# Substitutions in a minibinder against the ATP synthase epsilon chain

The target is the ATP synthase epsilon chain from Alienimonas.

Target sequence: MPLTLSLVTPEKTLLTAAVDGLRLPLADGMAGILPGRAPMVARLGYGPLTVRGLAGESGEKTWFVAGGFVQVSPSKPGDAADGGTVAVLTNRAMPPAEIDVAAARAELTEVNARVPATPEARTQKDRDQARLRAMIASAA

Starting binder: MSKGKYRSKIEIVDETDDGAFRQVIDEERGKEFQIFLDLETGKLAVFYAKRNPNGLVALVPISKPVLVDPDDLDEILDVADEILEKYVEKQ

A model of the two together, with the target as the first chain:
Amino acid sequence: MPLTLSLVTPEKTLLTAAVDGLRLPLADGMAGILPGRAPMVARLGYGPLTVRGLAGESGEKTWFVAGGFVQVSPSKPGDAADGGTVAVLTNRAMPPAEIDVAAARAELTEVNARVPATPEARTQKDRDQARLRAMIASAA
Amino acid sequence: MSKGKYRSKIEIVDETDDGAFRQVIDEERGKEFQIFLDLETGKLAVFYAKRNPNGLVALVPISKPVLVDPDDLDEILDVADEILEKYVEKQ
């Protein structure tokens, strides 16, 4: 009983496929989604989206994702995958091998040195740190 | 252009950093759309939930992303509504 995964960015559809399950970063932690999961909408965090059961892949396939939303919906009559639909709308998705780790480490050093003067600047520093730490971890 | 057919159907998730919008359903036409706003870049994107011949449901962008002021809610809703209405009129 597979899930349908739709992975998109604002510019394009990256993947539409039947999958056996996925793990992804929510804003409040990593979560797993399996067939038959109750409907939900949640905000994405930063980190690895890992997919199991993708055709042509013998193991897991991973993208780094950077914020956005995940929506789990029940399947509708006529859908090929009756385990439900997972839509991942992300600001950015890339294979971990495409992450420029040296640039990410350099940027993190700069971000760590910031002294935020406002709550908004503090929030932005926290977001940048989370994104960059996740990028570095995902490239490992 | 027609104002507001979809504005009241657009749900805004007000979380402090990323923003985003979500599902819009046109029950009258049986169509489902997703709206996404990147608060860092101001890119607003709208997708149609298309049923492919293989039975999978794909999110297909129905326009190029549009740059909006992420702090201007009226602009965001008007642009999203215009994209949706324009797409539906072509169908």

All structures, and all judgments of whether a substitution helps or harms binding, come from computation rather than measurement.

## Round 1: T16S

Under T16S, the interface is predicted to become much stronger. Thr16, in the binder's first strand, has no lasting contact with the target, whereas Ser16 rests against the target's Arg43 and Phe69. Binder Asp14 and Glu15 now engage Arg43 too, while binder Asp18 lets go of it. Removing threonine's methyl group probably allows the strand to settle closer. This variant becomes the incumbent.

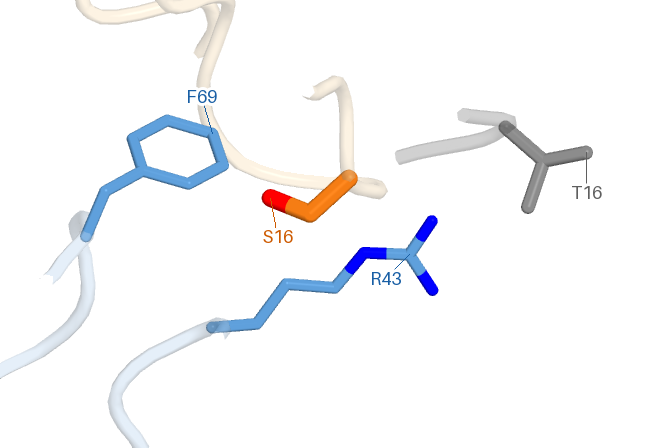
T16S beside target Arg43 and Phe69, with the old binder laid onto the new pose, the old side chain gray, the new one orange and target residues blue. Only one of the repeated predictions is pictured each time, with dashes for its possible hydrogen bonds; a bond that most other predictions lack is treated as absent in the text.

## Round 2: D38N and A58S

With D38N and A58S, the binder's predicted hold is much looser. In the incumbent, Asp38 in the third strand hydrogen-bonds to target Asn91, and Ala58 in the fifth lies against target Thr16. The variant cannot be placed reliably, so it is unclear whether the lost charge or the added hydroxyl matters more.

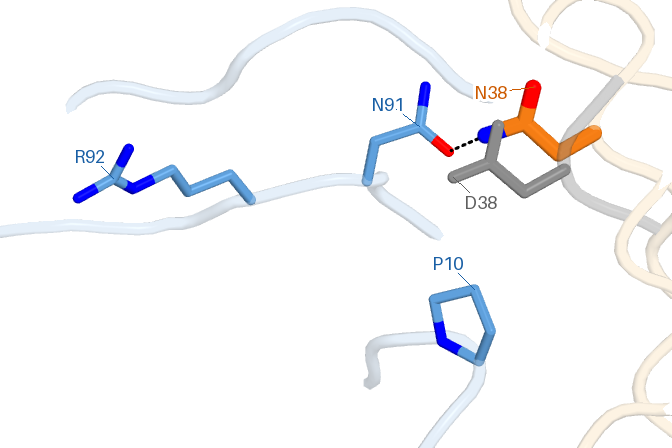
D38N with target Pro10, Asn91 and Arg92.

## Round 3: F36M

Introduced into the binder, F36M gives a sharply reduced predicted affinity. Phe36, in the third strand, spans the target's Pro10, Gly68, Phe69, Leu89, Thr90 and Asn91. Methionine retains only Pro10, Leu89 and Thr90, and binder Ser16 also leaves Phe69. A flexible hydrophobic chain apparently cannot cover this patch as a flat ring does.

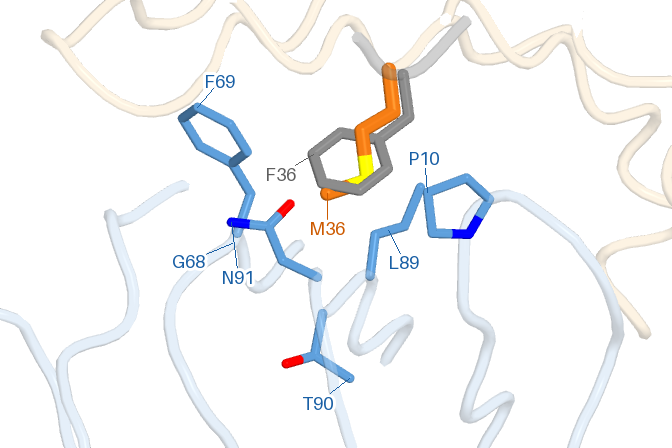
F36M amid target Pro10, Gly68, Phe69, Leu89, Thr90 and Asn91.

## Round 4: P61D

Once P61D is introduced, the design is expected to be a far weaker binder. Pro61, in the fifth strand, only grazes target Glu11, Lys12 and Thr13, and the aspartate variant has no dependable docked structure. Proline may hold the strand's shape, or the new charge may repel Glu11, but the contacts settle neither explanation.

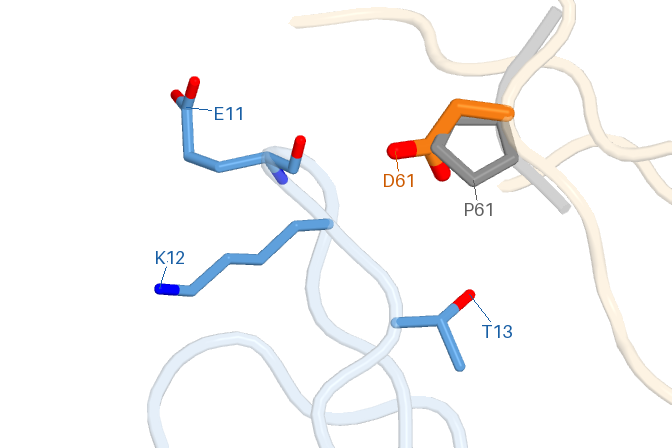
P61D near target Glu11, Lys12 and Thr13.

## Round 5: A20I and F36Q

A20I with F36Q is flagged as probably much looser than the incumbent. Binder Ala20, in the second strand, just brushes target Phe69, while binder Phe36 covers the broad patch around Leu89. No trustworthy complex emerges. Putting a polar amide on that largely nonpolar surface is the likelier cause, given round 3, although the substitutions are not separated here.

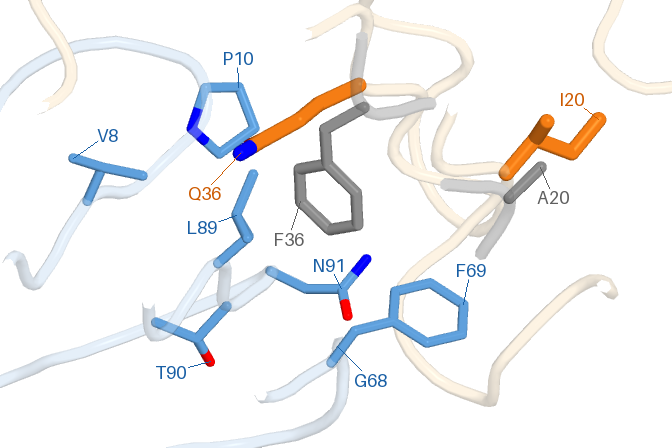
F36Q and A20I, with the variant laid onto the earlier design's pose, near target Pro10, Phe69 and Leu89.

## Round 6: D18E and L56R

Under D18E and L56R, the modelled interface becomes much weaker. The binder's loop residue Asp18 has a backbone hydrogen bond with target Asn91, and Leu56 in the fifth strand nestles against target Thr4, Ala17 and Ala18. The variant's position is uncertain. Arginine seems ill suited to those small, uncharged neighbors, but the longer acid could also disturb the loop.

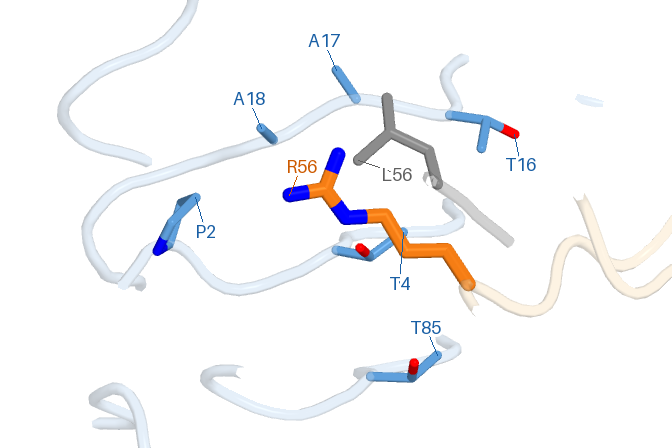
L56R with target Thr4, Thr16, Ala17 and Ala18.

## Round 7: F36I and V57A

The predicted effect of F36I and V57A is a much looser hold, again without a reliable binding geometry. Branched isoleucine probably lacks the reach of binder Phe36 across target Pro10, Phe69 and Leu89. Binder Val57 hydrogen-bonds to target Ser6 through its backbone, which alanine could also do, though alanine supports a strand less well. Either substitution may contribute.

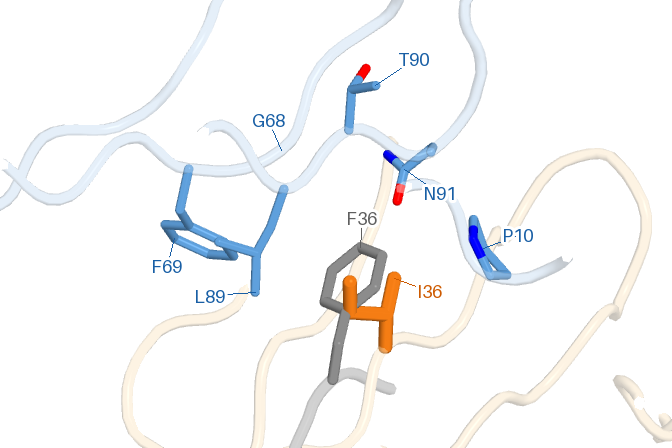
F36I amid target Pro10, Phe69, Leu89 and Asn91.

## Round 8: D14A and A20I

Together, D14A and A20I give an improved predicted affinity. Binder Asp14 touches target Val41, Arg43 and Phe69 and forms a salt bridge with Arg43; alanine keeps only Phe69. Ile20, like the alanine before it, merely skims Phe69.

The gains appear in the binder loop between them, where Asp17 reaches target Arg127 and Asp18 meets Gly67 and hydrogen-bonds to Tyr46. A better-seated loop may outweigh the lost salt bridge, though neither substitution can be credited alone. Both pass into the new incumbent, and Ile20 proves compatible with a well-defined modelled complex.

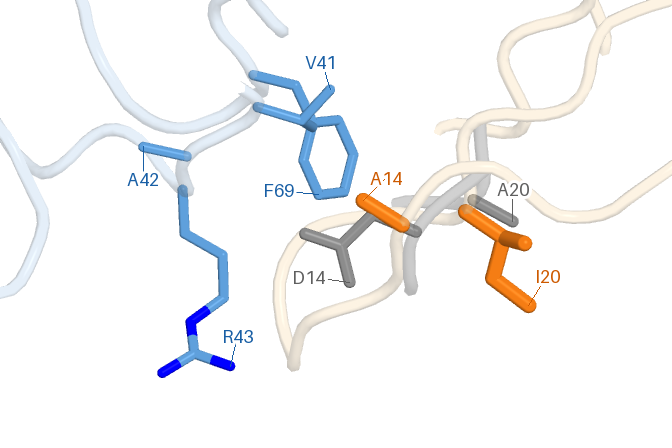
D14A and A20I near target Val41, Arg43 and Phe69.

## Round 9: A14D and S16T

Once A14D and S16T restore the starting residues, predicted binding becomes far weaker. Binder Ala14 and Ser16 both touch target Phe69, but Asp14 now has no persistent partner and Thr16 only grazes target Arg43. The loop's new contacts with target Tyr46, Gly67 and Arg127 disappear. Asp14 does engage the target alongside Ser16 in round 1, which suggests that threonine is what unseats the strand.

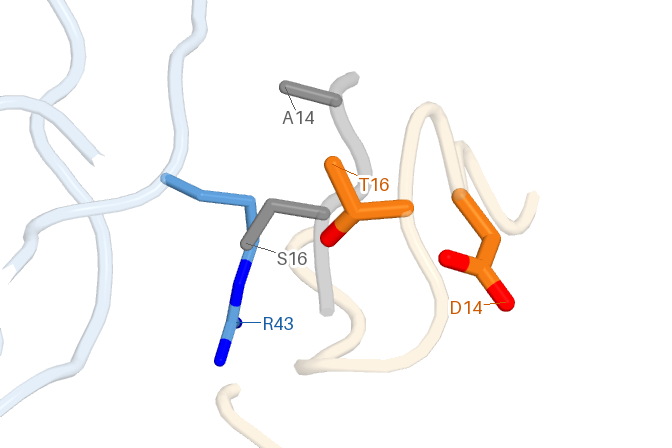
S16T and A14D near target Arg43, with the old binder laid onto the new pose.

## Round 10: L39Y and V60S

L39Y with V60S is flagged as likely to bind much more loosely than the incumbent. Binder Leu39, in a loop, makes glancing contact with target Asn91, which tyrosine does not sustain. Valine and serine at position 60 both skim target Thr13. Elsewhere, binder Asp18 loses target Gly67 and Asn91, and binder Phe21 loses Leu89. The effect seems indirect, since the substituted residues' own contacts explain little.

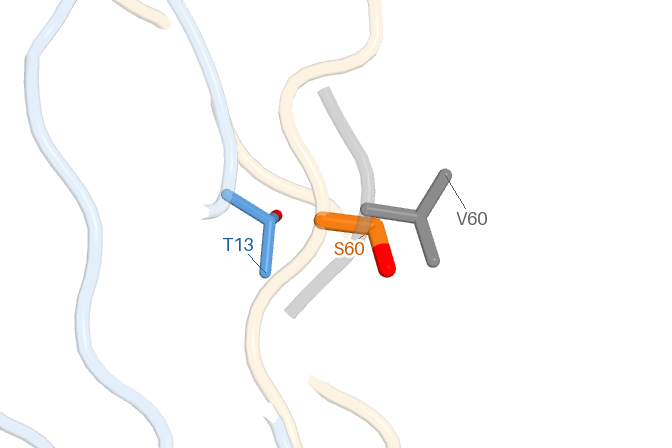
V60S beside target Thr13.

## Round 11: F21Q

Under F21Q, the interface is computed to become much weaker. Phe21, in the binder's second strand, lies across target Phe69, Gln71 and Leu89, while glutamine reaches only Phe69. With no other contact changes evident, the loss most plausibly comes from removing a broad hydrophobic face from this patch.

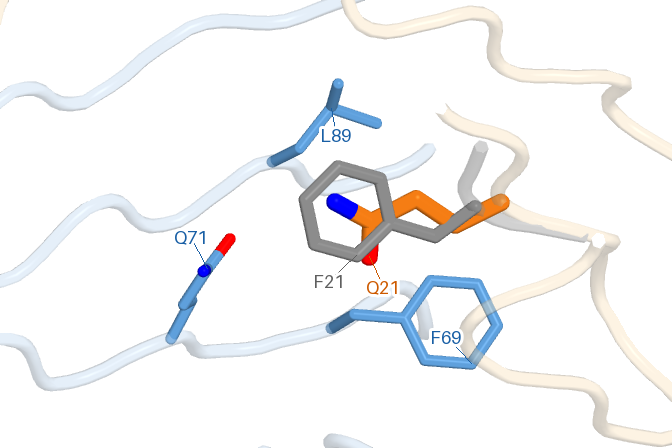
F21Q with target Phe69, Gln71 and Leu89.

## Round 12: F21I and D38E

With F21I and D38E, the expected hold is much looser. Binder Ile21 keeps target Phe69 and Gln71 but falls short of Leu89. Binder Glu38 still touches target Asn91, yet loses aspartate's hydrogen bond to it and the contact with Pro10. Each substitution preserves chemical class while changing shape, so both may fit poorly, though their shares are unknown.

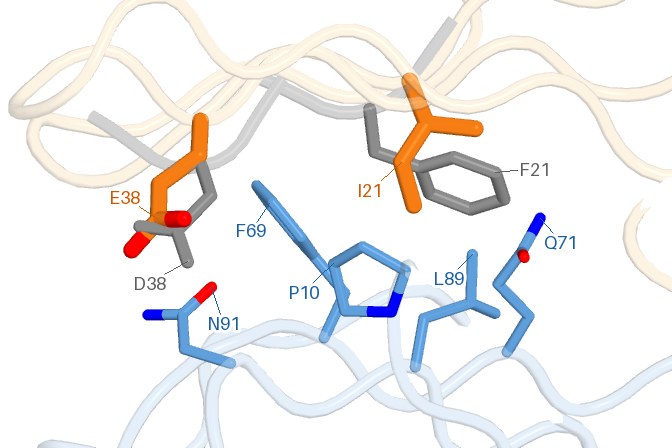
F21I and D38E with target Pro10, Phe69, Gln71, Leu89 and Asn91.

## Round 13: Q34K and D81A

Introduced together, Q34K and D81A give a higher predicted affinity. Gln34, in the binder's third strand, has only marginal contact with target Gln71 and Leu89. Lysine hydrogen-bonds to Gln71 and lies along Ala87 and Leu89, a setting that suits a hydrocarbon stem with a polar tip. Binder Gly55 and Val57 also regain backbone hydrogen bonds to the target, while Leu59 loses one.

Position 81, in the binder's second helix, has no regular target contact with either residue. Lys34 is therefore the likelier contributor, though it is not tested alone. Both substitutions enter the incumbent.

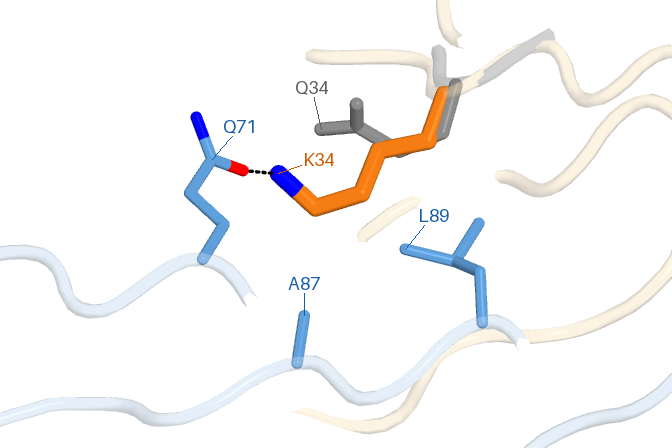
Q34K with target Gln71, Ala87 and Leu89.

## Round 14: F21I and E32W

Once F21I and E32W are introduced, the design is predicted to bind far more weakly. Binder Ile21 now holds only target Phe69. Trp32, in the third strand, gives up glutamate's salt bridge with target Lys76 and finds no stable replacement. Binder Lys34 also slips off Ala87 and Leu89. Both the missing ring and the missing charge could be responsible.

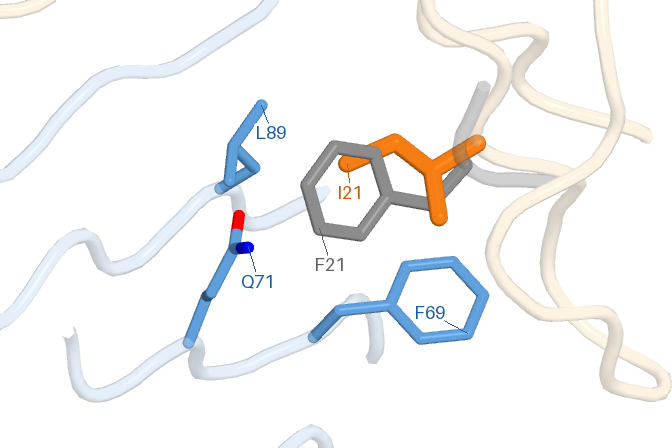
F21I with target Phe69, Gln71 and Leu89.

## Round 15: G19E and F47M

G19E with F47M is flagged as probably looser than the incumbent, though not drastically. Met47, in the binder's fourth strand, retains phenylalanine's contacts with target Val8 and Leu89. Binder Glu19 presses on target Phe69, which glycine hardly reaches, but binder Glu15, Ser16 and Asp18 lose their links to Arg43, Phe69 and Tyr46, respectively. A side chain at position 19 may displace this segment, although a cost from methionine cannot be excluded.

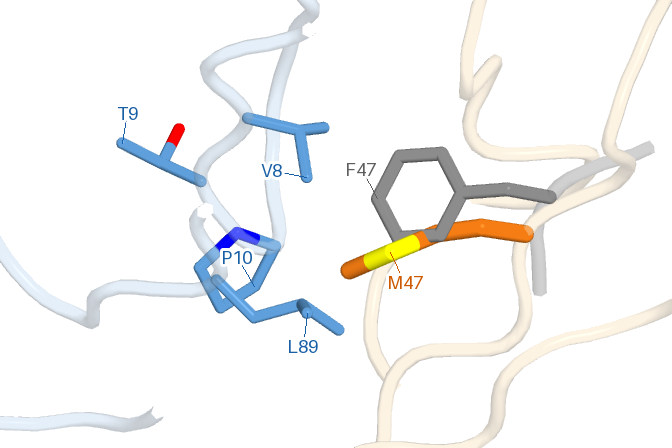
F47M with target Val8, Thr9, Pro10 and Leu89.

## Round 16: E15D and G19L

Under E15D and G19L, the predicted interface becomes much weaker. Binder Asp15 loses Glu15's backbone hydrogen bond with target Arg43 and only brushes Phe69. Leu19 gains contact with target Gly68 and Phe69, while binder Asp18 leaves Tyr46 and Gly67. As in round 15, filling the space beside glycine seems to disturb the loop, though aspartate's poor strand preference may add to the loss.

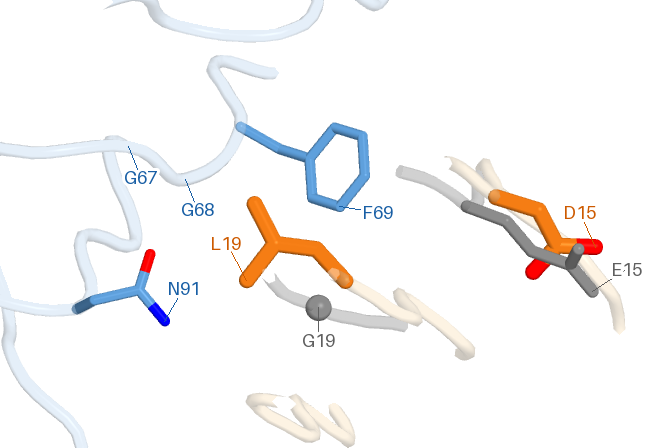
G19L and E15D with target Gly67, Gly68, Phe69 and Asn91.

## Round 17: D38F and L56I

The computed effect of D38F and L56I is a much looser hold. Binder Phe38 touches target Pro10, Thr90 and Asn91, but its ring cannot make aspartate's hydrogen bond to Asn91. Binder Ile56 keeps target Ala18 and loses Thr4 and Ala17, perhaps because it branches closer to the backbone. Either loss could matter, and the incumbent stands.

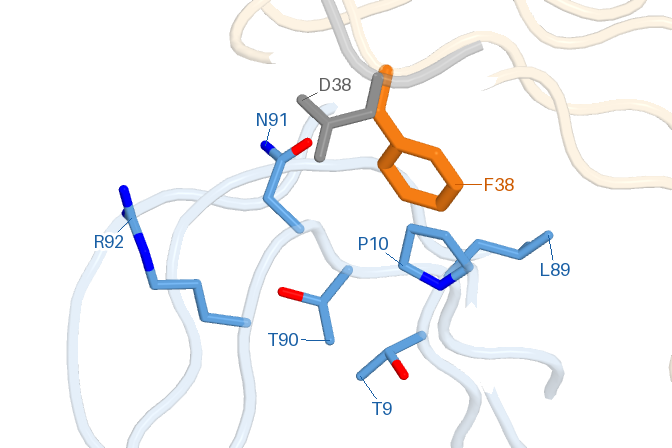
D38F with target Pro10, Thr90, Asn91 and Arg92.

## The resulting design

The best design comes from round 13 and carries D14A, T16S, A20I, Q34K and D81A. Its complex is modelled with confidence, and it is predicted to bind far better than the starting binder.

Final binder: MSKGKYRSKIEIVAESDDGIFRQVIDEERGKEFKIFLDLETGKLAVFYAKRNPNGLVALVPISKPVLVDPDDLDEILDVAAEILEKYVEKQ

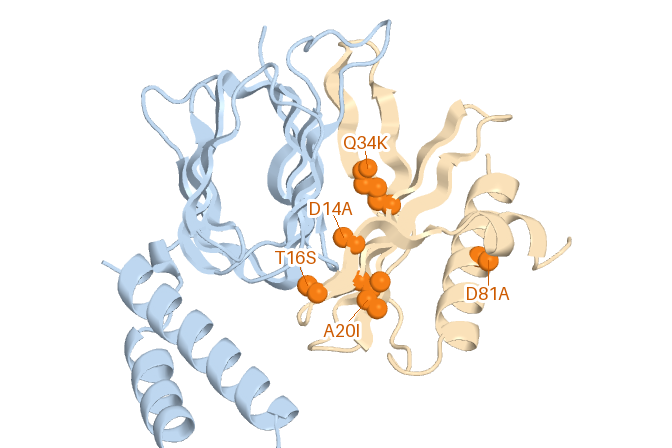
The whole final complex, with the target pale blue, the binder pale orange and side chains that differ from the start as orange spheres.

## What the target wants

The predictions favor aromatic rings at binder positions 21 and 36, covering the target surface around Phe69 and Leu89. Single substitutions support both, and every smaller or more polar replacement tried appears in a much poorer design.

They also favor small side chains near target Arg43 and Phe69. The evidence is direct for serine over threonine at binder position 16, and comes from paired substitutions for Ala14 and Gly19. This arrangement appears to let binder Asp17 and Asp18 reach target Arg127, and Asp18 reach Tyr46.

With less certainty, the models prefer binder Lys34 against target Gln71 and Leu89, a short acid at 38 for Asn91, and an acid at 32 for Lys76. Binder Phe47 against target Val8 and Leu56 against Thr4, Ala17 and Ala18 are worth keeping, as is the fifth strand's backbone hydrogen bonding, probably along with Pro61.

The changes to avoid, on these predictions, are shrinking the central rings and adding bulk around the loop at binder positions 17 and 18. Lightly contacting positions also call for caution, because substitutions there can bring large predicted losses.